Minibinder variants against GTP pyrophosphokinase

This site on GTP pyrophosphokinase poses a problem of mixed chemistry. Its largely helical surface sets alanine, leucine and valine among charged and polar side chains, so a binder has to cover nonpolar surface while compensating any polar group it takes out of water. The binder here is a helical protein of 65 residues. All structures and binding outcomes below are computed predictions, not experimental measurements.

Target sequence: MSDAPPLYSDRLESASRFAAVAHQGQVRRSSETPYFQHVAAVAGILERAGFAEDVVIAGLLHDVVEDTPTTLDEVSRSFGPEVARLVGFCSEVKLDASGRKRPWIDRKTDHLAALADAPVEARAVILADKLHNLAAIAHDLARGVDVWAAFHADREQVLWYYEASLRVCGEGDPRLERLALACRAVLESLD

Starting binder sequence: MNYTILLAIRVFVEYNLPNFSPEEKREYVREVLDPWYEAISNLDGSEELKQEFEEVLEVILEEIS

Predicted complex (target, then binder):
Amino acid sequence: MSDAPPLYSDRLESASRFAAVAHQGQVRRSSETPYFQHVAAVAGILERAGFAEDVVIAGLLHDVVEDTPTTLDEVSRSFGPEVARLVGFCSEVKLDASGRKRPWIDRKTDHLAALADAPVEARAVILADKLHNLAAIAHDLARGVDVWAAFHADREQVLWYYEASLRVCGEGDPRLERLALACRAVLESLD
Amino acid sequence: MNYTILLAIRVFVEYNLPNFSPEEKREYVREVLDPWYEAISNLDGSEELKQEFEEVLEVILEEIS
Repeated sequence: MSDAPPLYSDRLESASRFAAVAHQGQVRRSSETPYFQHVAAVAGILERAGFAEDVVIAGLLHDVVEDTPTTLDEVSRSFGPEVARLVGFCSEVKLDASGRKRPWIDRKTDHLAALADAPVEARAVILADKLHNLAAIAHDLARGVDVWAAFHADREQVLWYYEASLRVCGEGDPRLERLALACRAVLESLD
Repeated sequence: MNYTILLAIRVFVEYNLPNFSPEEKREYVREVLDPWYEAISNLDGSEELKQEFEEVLEVILEEIS
């Protein structure tokens, strides 16, 4: 049997269309670039890193529950319980019991704590997400864009969060080494 | 060839750029691919990666022209 990946996947096509529809009208933080671009890039990084299709699909869908009305039950019905499980690890709790938005530091700290027990596949999605975000920051900085002005947190808090994510997600399993080293290389390039 | 990126760019163009000229679509596709290429080059910086990137871009531009 061939070890080569198939040229086409109905599941991947369906996930791509699902993500495009769910994120329609959404843009990246400080630009007019459609948000679908980010989730597509994350999926492409995961495919290049050699992760299985469920992980690649989780990359495409990793923000649909967090950033759209999509529920984990919808993800499970459409793409299966494993994809939904991985997406669940990627979704932070944004609101408190009163429905008010939680402070940035609390959201990130709690999410990092939740990731401490995450499976390798979820850690891979998180690292691919951070790799694309870091690469985008580096790309914009090289072109003279004032990237740090666009964040709600200051530069030190943002870099702390990337460093902490890498520490929580990037250690302890050889399957994550390529992604972790790539994230580290870009992070270090930011000074 | 990275089929996820190829598929995603086809979907991207379909849903987000339906009224753009071929030239405008090409410019936008490159803006999508540049940060992805930078991310991937830190994962695998081989000469084969550079060639694969240009092949993906060429296929997409041919299909949307």

Every edit is made in the binder, and each mutant is compared with the running best, initially the starting design.

1. Here is the call for E14Q: predicted binding is flat. In binder helix 1, E14 forms a salt bridge with target R17, which glutamine only grazes. The charge appears dispensable when a polar side chain of similar length remains, although contact shifts elsewhere may compensate. The edit is not kept.

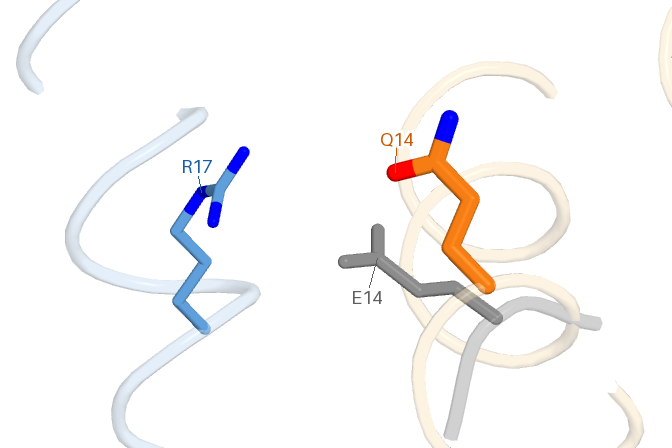
E14Q beside target R17, with the old side chain in gray, the new one in orange and target residues in blue. Throughout, dashed lines are the polar contacts of just the one model drawn; some don't hold up in repeat predictions, and the text doesn't count them.

2. The binder is altered by D44A, and its predicted grip loosens. D44, in the loop after binder helix 2, forms a salt bridge with target R48. Alanine cannot pair with that charge, which may be why the mutant has no reliable placement on the target. D44 stays.

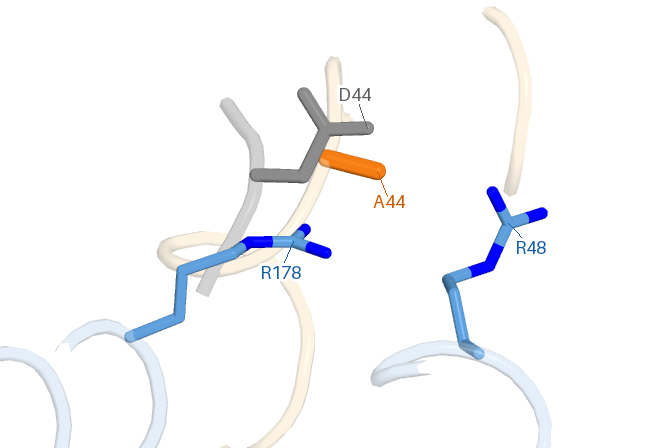
D44A with target R48 and R178.

3. I5D is predicted to weaken binding. I5 in binder helix 1 rests against target A40 and G44, and with aspartate the binding arrangement becomes uncertain. These small target residues offer no countercharge, so burying a carboxylate against them is probably costly. I5 stays.

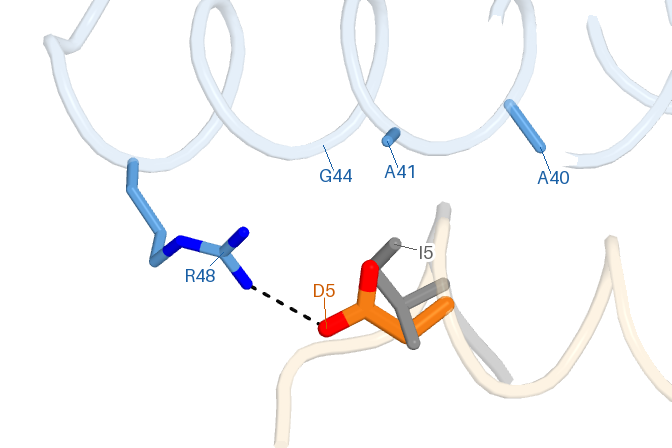
I5D with target A40, A41, G44 and R48.

4. With L43H, modelled target engagement is reduced relative to the running best. L43, at the end of binder helix 2, nestles among target R48, A49, R178 and L179. The mutant cannot be placed with confidence, but a flat, polar ring plausibly fits these aliphatic groups and arginine stems less well than leucine. L43 stays.

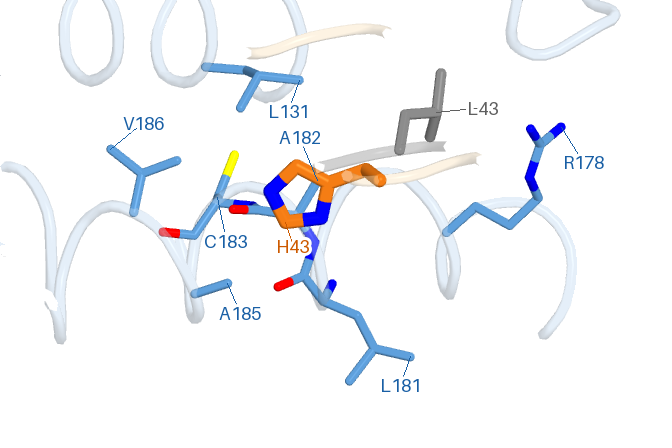
L43H laid onto the earlier design's pose, with target L131, R178, A182 and V186 among the residues drawn.

5. The call for E38F is that predicted binding is up. E38 in binder helix 2 lies against target H139, whereas phenylalanine meets target A135, A138 and V186. Covering this nonpolar patch with an aromatic ring is the likely benefit. E38F is carried forward.

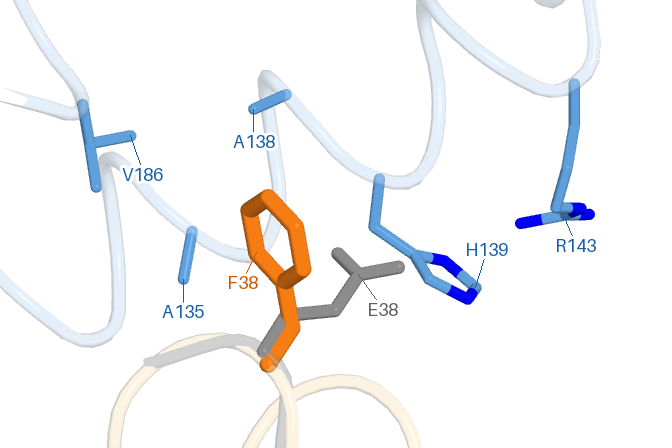
E38F with target A135, A138, H139, R143 and V186.

6. The binder is altered by Y3F, and its computed grip is kept as it was. Y3 in binder helix 1 touches target L7, Y8 and L12. Phenylalanine retains target L7 and makes a backbone hydrogen bond to target E47, so the tyrosine hydroxyl seems to add little. The edit is not kept.

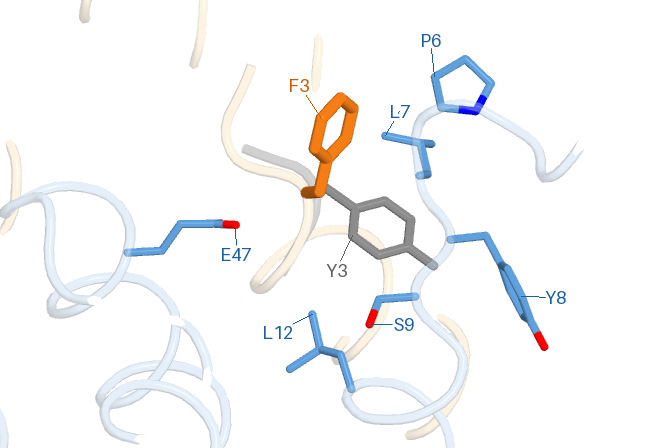
Y3F with target L7, Y8, L12 and E47.

7. Y28R is predicted to strengthen binding greatly. Y28 in binder helix 2 leans on target P34, while arginine has no persistent target partner. Elsewhere, binder W36 gains contact with target A40, binder N2 loses its hydrogen bond to the backbone of target G44, and binder T4 loses its backbone hydrogen bond to target E47 and its contact with target V56. These changes do not explain so large a gain. Y28R joins E38F in the running best.

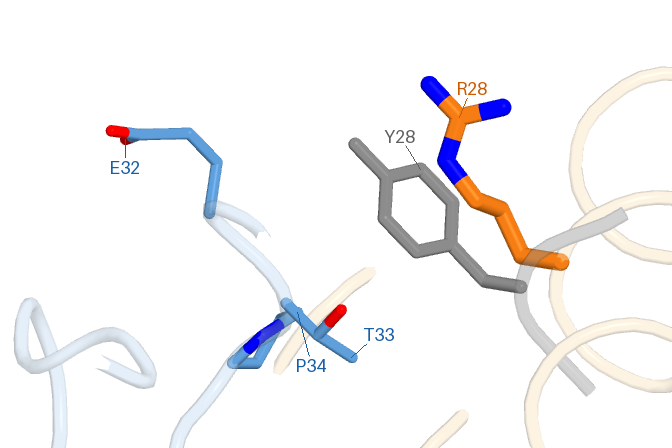
Y28R with target E32, T33 and P34.

8. With A39Q, predicted engagement is sharply reduced relative to the running best. A39 in binder helix 2 sits just within reach of target I45, L131, H132 and A135. The mutant has no dependable bound arrangement, suggesting that this space accepts a methyl group but not a longer, polar side chain. A39 stays.

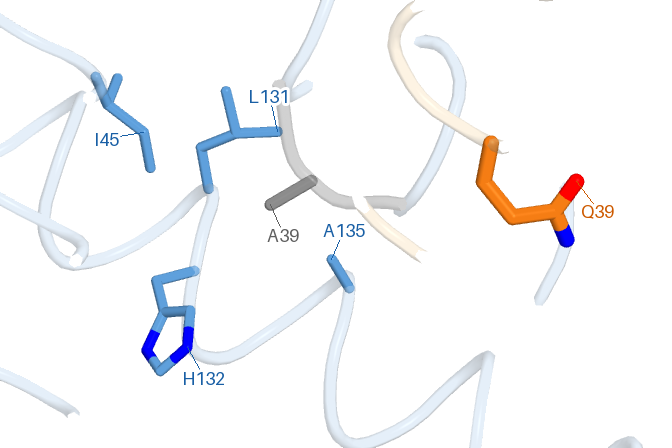
A39Q laid onto the earlier design's pose, with target I45, L131, H132 and A135.

9. Here is the call for T4N: modelled binding is down. T4 in binder helix 1 touches target L12 and A43 and hydrogen bonds to target E47. Asparagine merely lies against that glutamate, and new contacts elsewhere do not make up the difference. Threonine's combination of methyl and hydroxyl seems better suited to this mixed spot, and it stays.

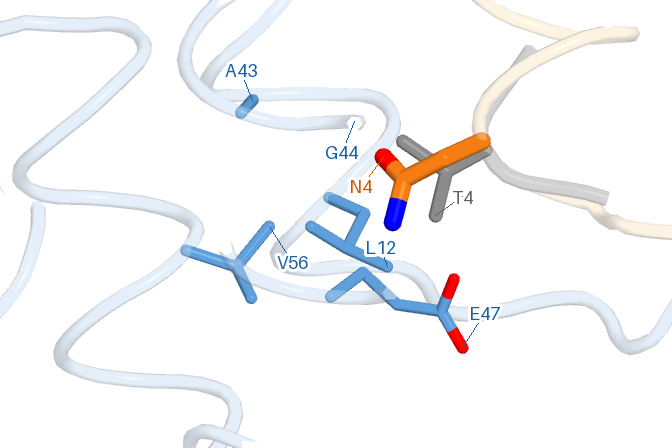
T4N with target L12, A43, G44, E47 and V56.

10. The binder is altered by E52Q, and its expected grip loosens. E52 in binder helix 3 forms a salt bridge with target R48, while glutamine makes no lasting target contact. The two side chains are close in size, so the lost charge is the probable cause, despite contacts gained elsewhere. E52 stays.

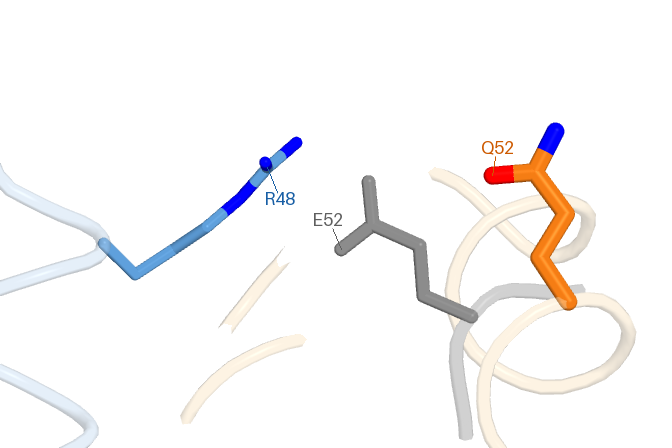
E52Q with target R48.

11. Y15W is predicted to weaken binding greatly. Y15 in binder helix 1 lies against target R17, A20 and V21, hydrogen bonds to that arginine and makes a backbone hydrogen bond to target Q24. Tryptophan keeps only the contacts with target A20 and V21. Bulkier and lacking the hydroxyl, it apparently cannot reproduce tyrosine's polar fit. Y15 stays.

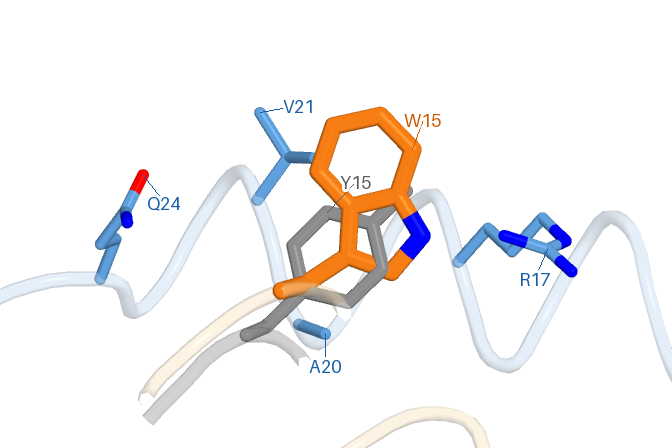
Y15W with target R17, A20, V21 and Q24.

12. With N2L, computed engagement is reduced relative to the running best. N2, in the binder's opening loop, hydrogen bonds to target E47 in the current design. Leucine cannot make that bond and rests on target R48 instead, which seems a poor exchange at this charged spot. N2 stays.

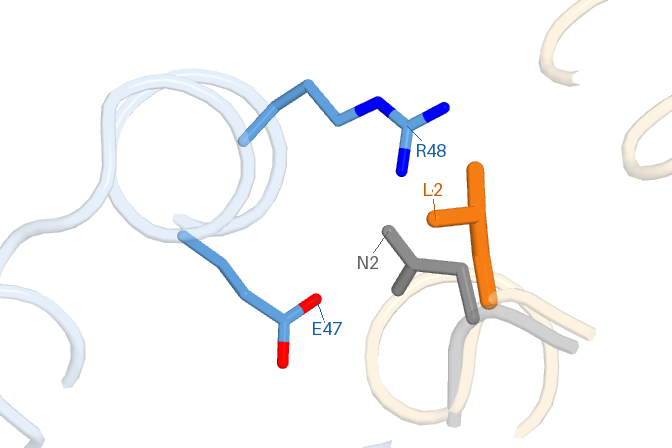
N2L with target E47 and R48.

13. The call for E14A is that predicted binding is far down. The salt bridge from binder E14 to target R17 disappears, alanine finds no regular partner, and binder V11 also loses touch with that arginine. Since glutamine is tolerated here in the starting design, charge alone is an unlikely explanation. The position more probably needs a side chain long and polar enough to reach the arginine. E14 stays.

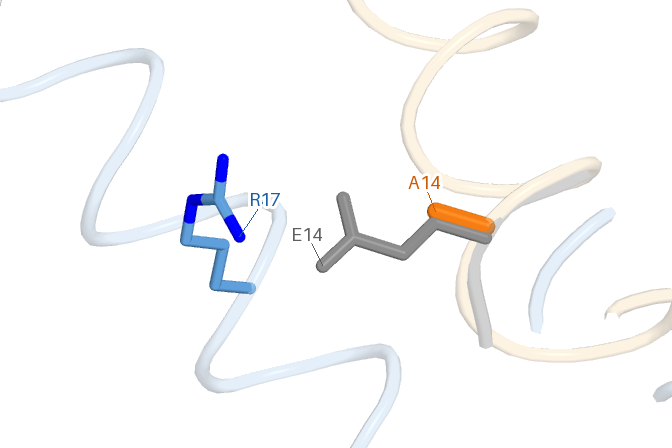
E14A with target R17.

14. The binder is altered by A8I, and its modelled grip loosens. A8 in binder helix 1 only brushes target F36 and A40, and isoleucine contacts both more fully. However, among gains and losses elsewhere, binder T4 gives up its hydrogen bond to target E47, binder F12 leaves target Q37, and binder F38 leaves target A138. The added bulk may displace its neighbours, so A8 stays.

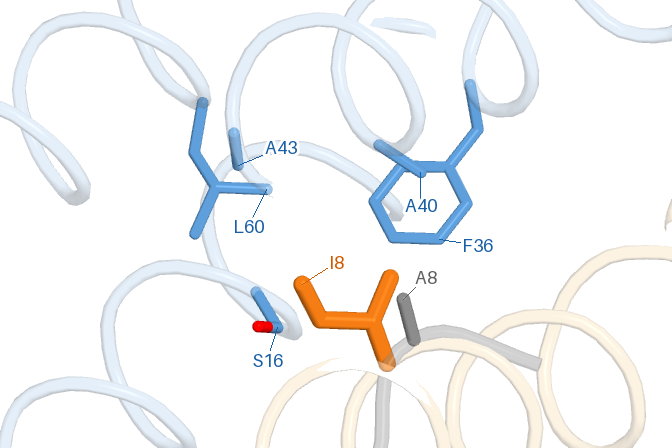
A8I with target S16, F36, A40, A43 and L60.

15. P35D is predicted to strengthen binding greatly. P35 in binder helix 2 touches target H139, whereas aspartate hydrogen bonds to target Q37 and H132 and lies against the latter. Other contacts shift as well, with binder F38 now reaching target H139. The new hydrogen bonds are the likeliest source of the gain, and removing a proline from the helix may also help. P35D is carried forward with E38F and Y28R.

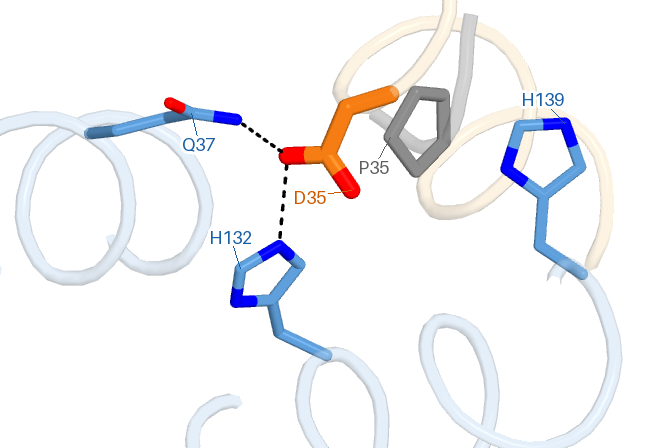
P35D with target Q37, H132 and H139.

16. With V32A, predicted engagement is comparable to the running best. Either side chain at this position in binder helix 2 touches target Q37, so valine's extra methyl groups appear to contribute little. The edit is not kept.

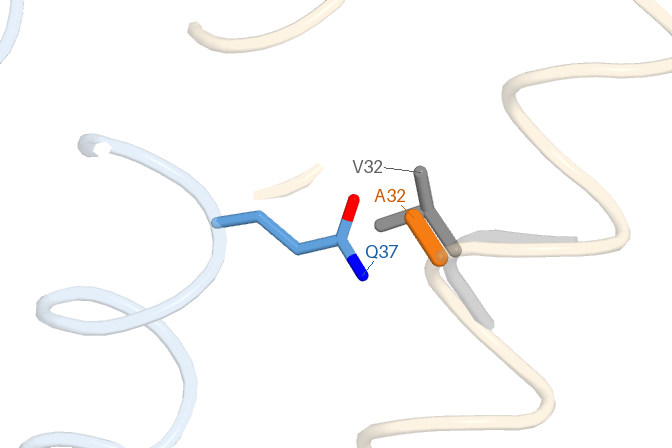
V32A with target Q37.

17. Here is the call for V11I: computed binding is flat. In binder helix 1, both side chains meet target S16, R17 and F36, while a few contacts shift elsewhere. There seems to be room for the extra carbon but no reward for it. V11 stays.

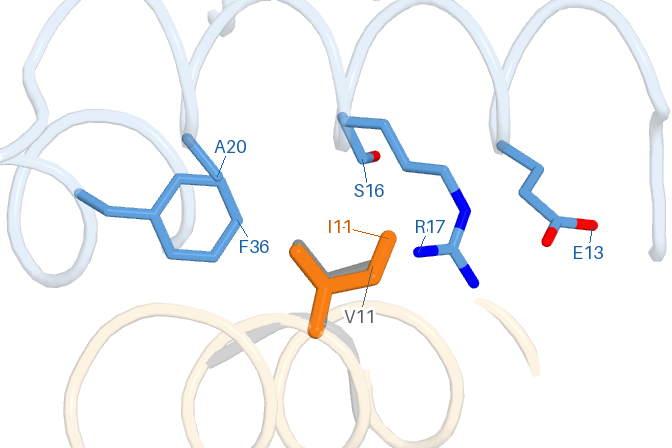
V11I with target E13, S16, R17, A20 and F36.

18. The binder is altered by F38Y, and its predicted grip is kept as it was. Both rings cover target A135, A138 and H139, although binder L43 loses contact with target L131. The ring probably does the work, with the hydroxyl merely tolerated. F38 stays.

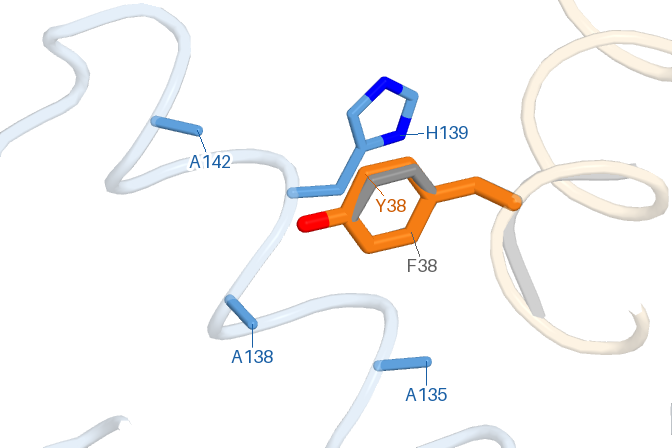
F38Y with target A135, A138, H139 and A142.

The best design of the series carries Y28R, P35D and E38F. It is predicted to bind far better than the start, and its interface is modelled with confidence.

Final binder sequence: MNYTILLAIRVFVEYNLPNFSPEEKRERVREVLDDWYFAISNLDGSEELKQEFEEVLEVILEEIS

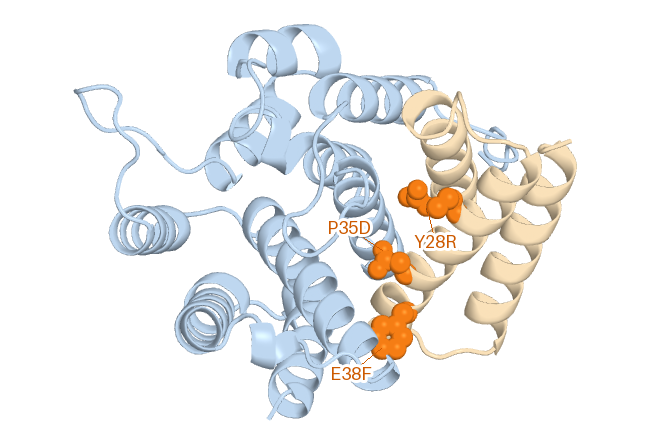
The final complex, with the target in pale blue, the binder in pale orange and the side chains that differ from the start as orange spheres.

Along binder helix 1, the predictions favor threonine at position 4 beside target L12 and E47, a nonpolar residue at 5 and a small one at 8. Target R17 is best served by tyrosine at binder position 15 and a long polar side chain, glutamate or glutamine, at 14. Just before the helix, position 2 does better with asparagine than with leucine.

Along binder helix 2, they favor aspartate at 35 for target Q37 and H132, an aromatic ring at 38 over target A135 and A138, alanine at 39 and leucine at 43. Arginine is strongly preferred to tyrosine at 28, for reasons the contacts leave open. Beyond that helix, binder positions 44 and 52 are best kept acidic to pair with target R48.

Binder positions 3, 11 and 32 accept the conservative edits tried. The predictions argue against neutralizing the partners of target R48, putting an acid at binder position 5 or histidine at 43, or adding bulk at 8. They argue most strongly against shortening position 14 to alanine, enlarging 15 to tryptophan or placing glutamine at 39.